Nanobody variants against UPF0235 protein CJD35_18490

Our target is the bacterial UPF0235 protein CJD35_18490, with this sequence: MARPKVSCPPRADILALVDGAGRLPVRVTPNASADAITLATADGILHVRTTATPEGGKANEAVLKLLAAALGQPVSALELLRGSTGRNKIVRVI

Our starting nanobody, numbered sequentially along its chain, is: EVQLVESGGRLVRTGGSLRLSCAASGFPVSGFNTGWFRQAPGKEREVVAAILLSRGRTWHADFVKGRFTISRDNAKNTVYLQMNSLKPEDTAVYYCAAIAFFDIDGHILVDYWGQGTQVTVSS

A model of the two together, with the target as the first chain:
Amino acid sequence: MARPKVSCPPRADILALVDGAGRLPVRVTPNASADAITLATADGILHVRTTATPEGGKANEAVLKLLAAALGQPVSALELLRGSTGRNKIVRVI
Amino acid sequence: EVQLVESGGRLVRTGGSLRLSCAASGFPVSGFNTGWFRQAPGKEREVVAAILLSRGRTWHADFVKGRFTISRDNAKNTVYLQMNSLKPEDTAVYYCAAIAFFDIDGHILVDYWGQGTQVTVSS
Repeated sequence: MARPKVSCPPRADILALVDGAGRLPVRVTPNASADAITLATADGILHVRTTATPEGGKANEAVLKLLAAALGQPVSALELLRGSTGRNKIVRVI
Repeated sequence: EVQLVESGGRLVRTGGSLRLSCAASGFPVSGFNTGWFRQAPGKEREVVAAILLSRGRTWHADFVKGRFTISRDNAKNTVYLQMNSLKPEDTAVYYCAAIAFFDIDGHILVDYWGQGTQVTVSS
């Protein structure tokens, strides 16, 4: 089964941002021209761009789906802990 | 129970050096973002330096670059702040912190603060 390719860093580099409580810090750019995940070297957070709009939780759902795919996990294994209405989010991944 | 206990703050002369220590318990410092903040009287608490999980990368505020160095010893579960070329404007209470979210351009969320240690730099 083929999955859509999204530009993203290696899984190990994403996991290196996860703290000992299983939390992954993420900054989100909604309404982007394309989906992408990038690693910000300066501030230690993961940047996620999504084509989804910010309205109605669509960006949140898209971000969780992108992260799940990048980590090779089902979306149900991820939980949005903070930032449901803001671009700075904390996601539980472990 | 999570605890952060700072030590090493004292009176020093301008140009002097000081090393602060932060002994952590209840969590491994190697698994969390950690940092030092400071608060001068009447001013807001400000971030000084941090160790970030991304391969143990360090970040230092511009006002201390070249003078202060954050480090850690994972075996002792301790975070350090080496402070060189101290100036009177470095006088503050210094706090160790366990940091949940570190985005210098937007938001810093702290899980736990230490009690603070006073650093006083005389002219």

Every structure and binding effect described here is a computed prediction, and none has been measured.

We begin with F102M/H107N, and its predicted effect is negative. Both edits lie in CDR3, where F102 rests against the target's D43 and H107 just grazes the target's N88. The mutant cannot be placed on the target with confidence, so we have no new contacts to inspect. Losing either flat ring may cost some packing, and the starting design remains the running best.

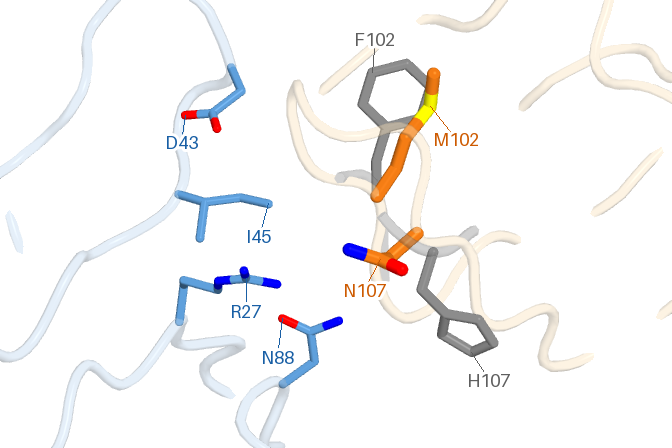
F102M/H107N near target R27, D43, I45 and N88, with old side chains in gray, new ones in orange and target residues in blue. The close-ups each come from a single predicted structure, whose polar contacts are dashed; the text counts only contacts that most of the models share.

Next comes D105E/H107Y, also in CDR3, with a positive predicted effect. The longer acid at 105 still only brushes the target's R27, but Y107 settles against the target's N88, which histidine hardly reached. The larger ring is a plausible source of the gain, though the edits are not tested apart. Both go into the running best.

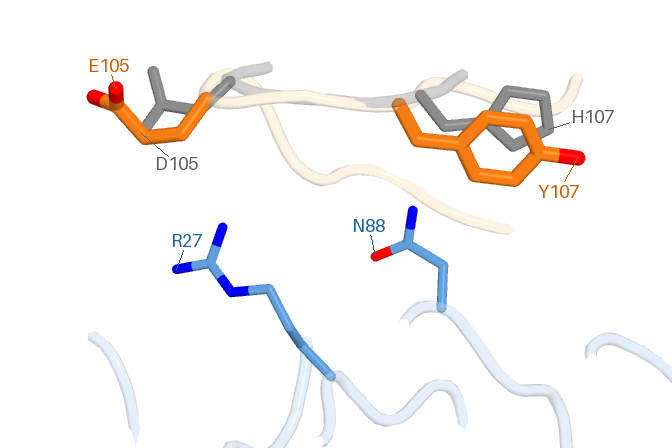
D105E/H107Y beside target R27 and N88.

For R57T/A100Y, the predicted effect is strongly negative. In the running best, R57 in CDR2 hydrogen bonds to the backbone of target T41, while A100 in CDR3 lightly touches target R23, P25 and I90. The mutant yields no reliable complex. Threonine is probably too short to keep that bond, and tyrosine may be too bulky for the space alanine occupies. We keep neither.

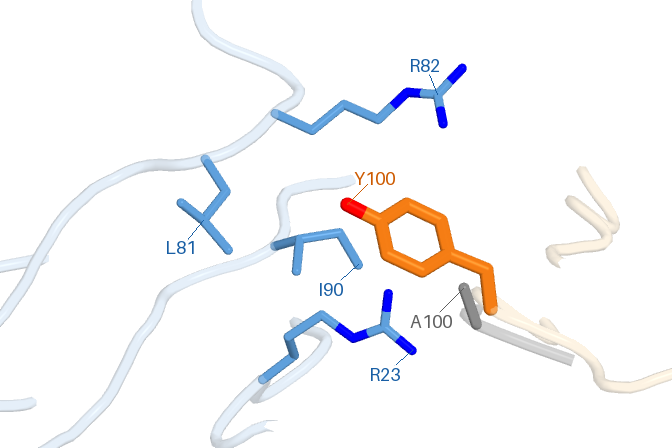
A100Y among target R23, L81, R82 and I90.

Now take F32H/D103S, whose predicted effect is large and negative. F32 in CDR1 normally lies across the target loop of D19, G20 and A21. D103 in CDR3 forms a salt bridge with target R27 and leans on I45, although it also sits near the like charge of target D43. A more polar ring or a lost salt bridge could be responsible, but without a trustworthy model of the mutant we cannot say which.

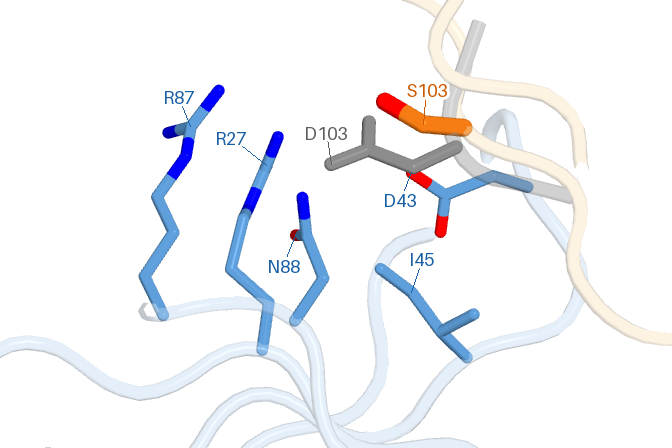
D103S, laid onto the earlier design's pose, near target R27, D43 and I45.

The mutant F32R/A100D has a strongly negative predicted effect. Its placement is uncertain, so we reason from the old contacts. Arginine takes away the ring that covers target D19 to A21. Aspartate at 100 might seem a partner for target R23, but it would also bring charge close to the target's nonpolar P25 and I90. Either change could be costly, and the running best stands.

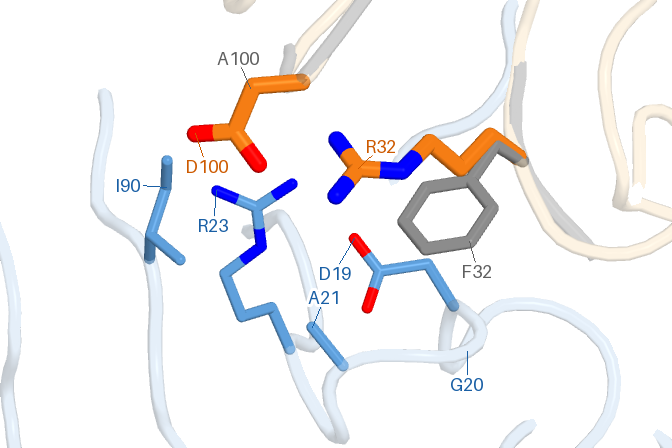
F32R/A100D, overlaid on the earlier design's pose, with target D19, G20, A21, R23 and I90.

With S54V/L109E, the predicted effect is negative by a wide margin. S54 in CDR2 makes only glancing contact with target A16 and L17, and L109 in CDR3 lies against target R82. Valine near nonpolar residues and glutamate near arginine both sound reasonable, yet no dependable binding mode emerges. The contacts do not explain this result, and we set the mutant aside.

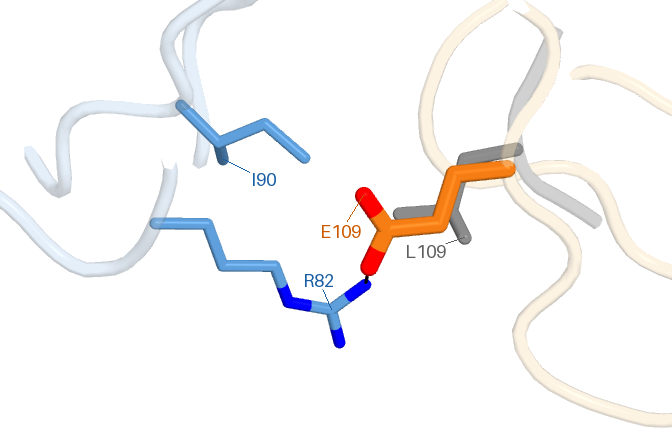
L109E next to target R82 and I90.

We turn to D103R/Y107F, where the predicted effect is strongly negative. The first edit replaces the salt bridge partner of target R27 with another positive charge, and the second removes the hydroxyl from the ring resting on target N88. Repulsion from R27 is a natural suspect, but that is an inference, since the mutant has no well-defined position on the target. The running best is unchanged.

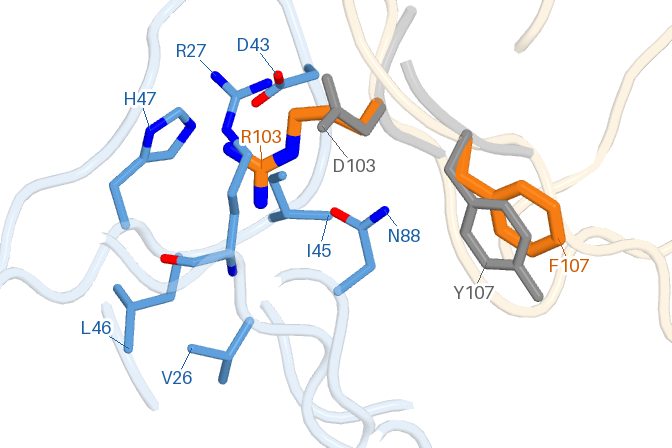
D103R/Y107F, placed on the earlier design's pose, around target R27, D43, I45 and N88.

G31V/A100N gives a large negative predicted effect. G31 in CDR1 makes a hydrogen bond from its backbone to that of target G20, and A100 sits at the edge of target R23, P25 and I90. The mutant's model is too uncertain to read. A branched side chain at 31 need not break a backbone bond, and every mutant so far that enlarges A100 has fared badly, so crowding at 100 is plausible, though never isolated.

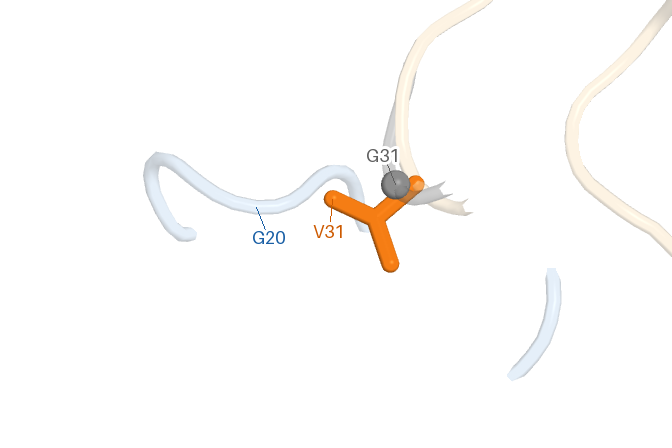
G31V, superimposed on the earlier design's pose, beside target G20.

Now consider D103S/L109E: the predicted effect is positive. S103 trades the salt bridge with target R27 for a hydrogen bond and removes a negative charge from beside target D43. E109 turns simple packing against target R82 into a salt bridge. The neighbors respond too, as the binder's I104 gains packing and a backbone hydrogen bond with D43, and its E105 takes over the salt bridge to R27.

The loop's charges now seem better matched to the target's, and both edits join the running best. Notice that each appeared earlier in a losing mutant with a different partner. A poor pair does not condemn both of its members.

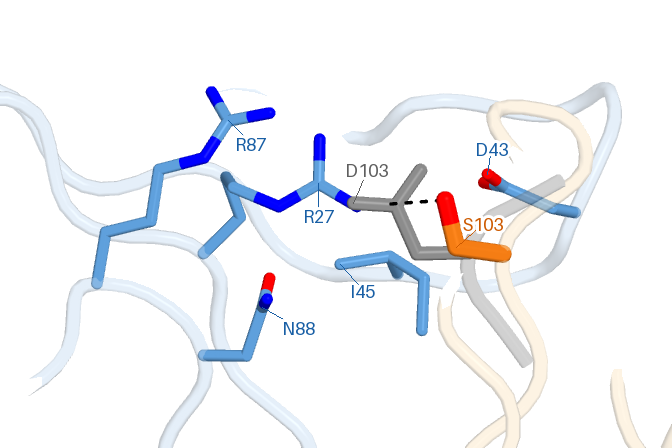
D103S among target R27, D43, I45, R87 and N88.

The predicted effect of L53H/Y107H is positive. In CDR2, leucine at 53 rested on target D19. Histidine keeps that contact, adds packing on target L17 and hydrogen bonds to the L17 backbone, which a leucine side chain cannot do. Position 107 returns to histidine and still lies against target N88, while the binder's F101 loses a contact with target V26. The new hydrogen bond is a likely contributor, and we carry both edits forward.

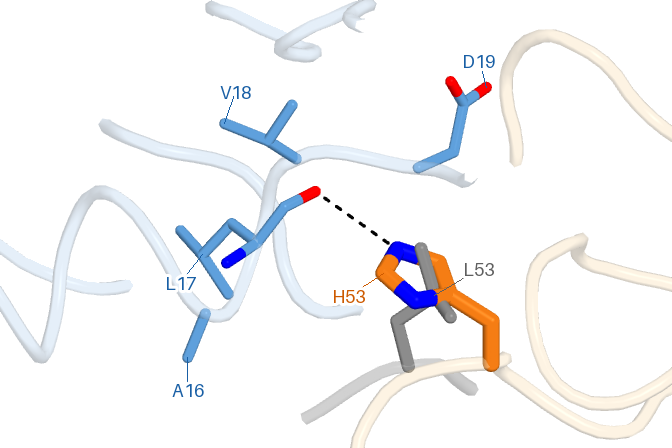
L53H alongside target A16, L17, V18 and D19.

Then we have G31T/S54W, for which the predicted effect is positive. T31 preserves the backbone hydrogen bond to target G20, so glycine is not required there. The conspicuous change is at 54. Serine scarcely reached target A16, whereas tryptophan spreads over target A16, L17, L39, T41, D43 and G44. Its broad ring presumably buries a partly hydrophobic surface that serine left uncovered. This mutant becomes the running best.

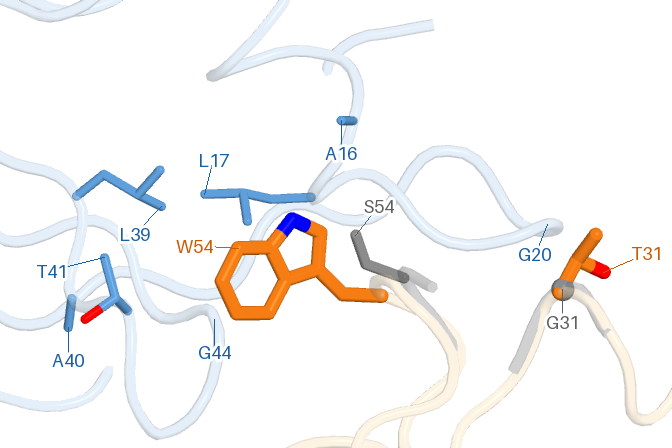
G31T/S54W with target A16, L17, G20, L39, T41 and G44.

For F101L/S103R, we get a negative predicted effect. F101 in CDR3 covers target P25, I45, N88 and I90, and the smaller leucine lets go of I45. S103 by now only skims target D43 and I45. Arginine there makes a salt bridge with D43, leans on I45 and hydrogen bonds to N88, but brings its charge close to target R27. Meanwhile, the binder's H53 loses target V18, and its W54 loses target L39 and D43. Repulsion and lost packing may outweigh the new bonds, and we keep neither edit.

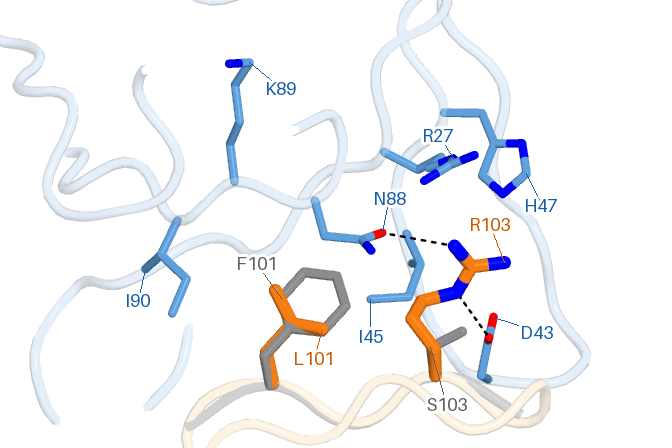
F101L/S103R near target R27, D43, I45, N88 and I90.

Back in CDR2, W54V/R57G has a negative predicted effect. Of the broad patch that tryptophan covered, valine retains only target L17. Glycine at 57 gives up the hydrogen bond to the backbone of target T41 and makes no lasting contact in its place. Both edits remove interactions, so we cannot divide the cost between them.

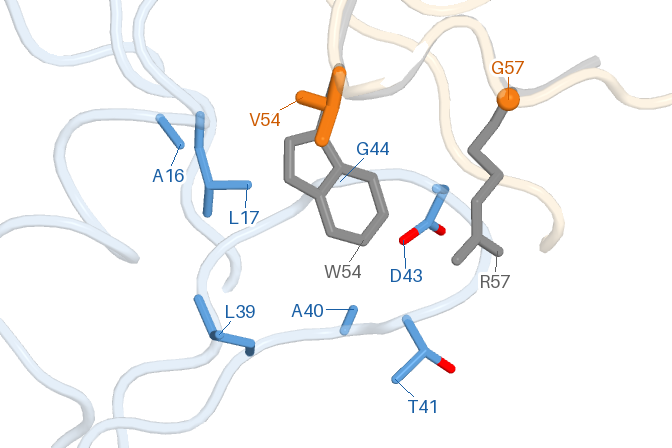
W54V/R57G facing target A16, L17, L39, T41, D43 and G44.

At the same positions, W54I/R57S is also negative in its predicted effect. Isoleucine merely grazes target A16 and L17, serine fails to replace the bond to target T41, and the binder's H53 slips off target V18. Together with valine, this suggests that position 54 benefits from breadth as well as hydrophobicity, although both mutants also lose R57. The running best keeps its tryptophan and arginine.

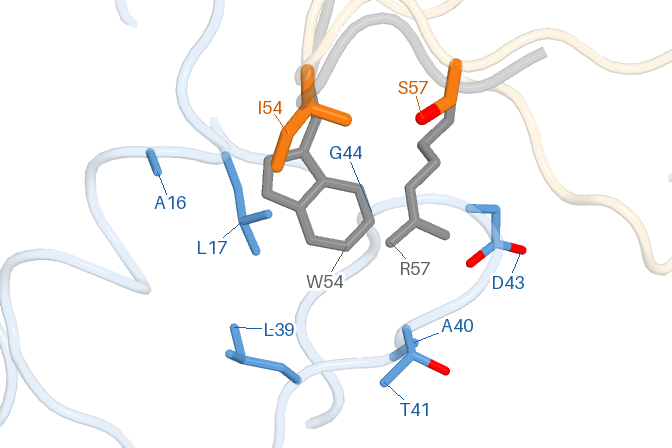
W54I/R57S opposite target A16, L17, L39, T41, D43 and G44.

With I104V/D111G in CDR3, the predicted effect is strongly negative. In the running best, I104 holds target D43 through packing and a backbone hydrogen bond, and D111 forms salt bridges with target R23 and R82. We have no credible complex for the mutant. Valine trims only a carbon, while glycine removes the charge and may loosen the loop, so D111G is the likelier cause.

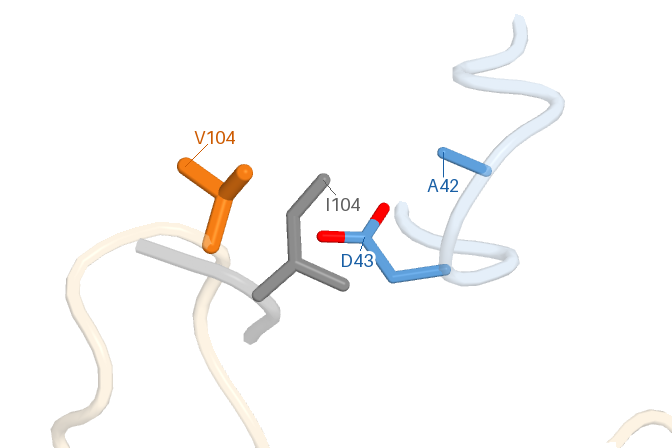
I104V, set onto the earlier design's pose, by target A42 and D43.

F32D/S103T brings a large negative predicted effect. Aspartate replaces the ring lying on target D19, G20 and A21, and would put a negative charge near that of D19. Threonine adds just a methyl group where serine lightly touches target D43 and I45. The mutant's binding mode is unresolved, but suspicion falls on position 32, since histidine, arginine and aspartate there all accompany large losses.

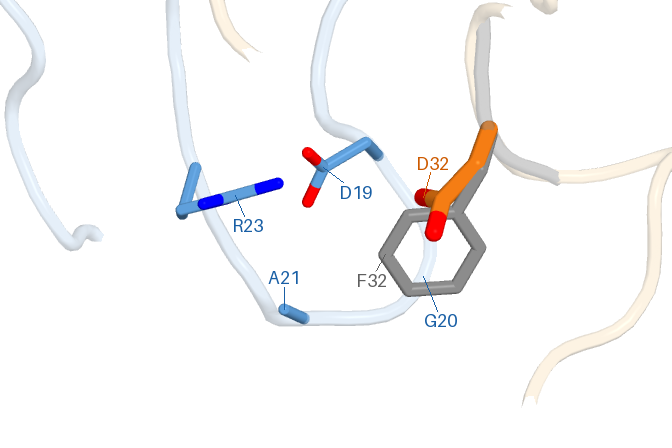
F32D, laid onto the earlier design's pose, against target D19, G20, A21 and R23.

The best design overall is therefore the running best reached with G31T/S54W. It differs from the start by G31T/L53H/S54W/D103S/D105E/L109E, with position 107 back at histidine. The combined predicted effect is strongly positive, and the interface is modelled with confidence.

Here is its sequence: EVQLVESGGRLVRTGGSLRLSCAASGFPVSTFNTGWFRQAPGKEREVVAAILHWRGRTWHADFVKGRFTISRDNAKNTVYLQMNSLKPEDTAVYYCAAIAFFSIEGHIEVDYWGQGTQVTVSS

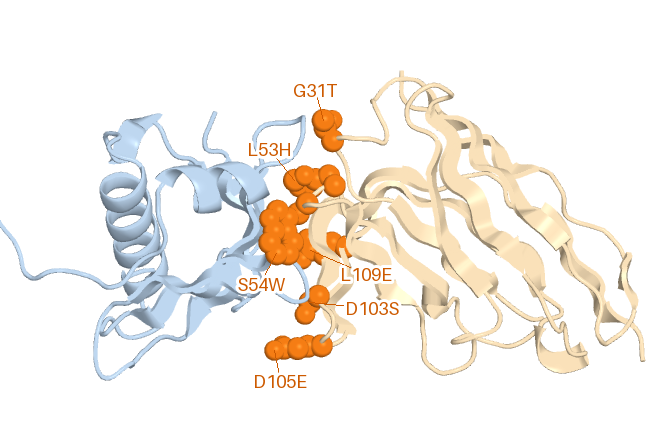
The whole final complex, with the target in pale blue, the binder in pale orange and side chains that differ from the start as orange spheres.

So what does this target want from a binder? The predictions favor rings over its exposed surfaces: F32 on the target's D19 to A21 loop, W54 across the patch around target L17 and L39, F101 over target P25, I45 and I90, and histidine or tyrosine at 107 against target N88. They also favor hydrogen bonds to the target's backbone, from binder position 31 to G20, from H53 to L17 and from the long R57 to T41. In CDR3, they favor acids facing the target's arginines, with E105 at R27, E109 at R82 and D111 at both R23 and R82, while a small neutral residue sits at 103 and I104 engages target D43.

As for what to avoid, remember that every mutant carries paired edits, so individual blame is inferred. The predictions lean against polar or charged replacements for F32, larger residues at 100, arginine at 103 beside the target's R27, smaller side chains at 54, 57 and 101, and losing the acid at 111.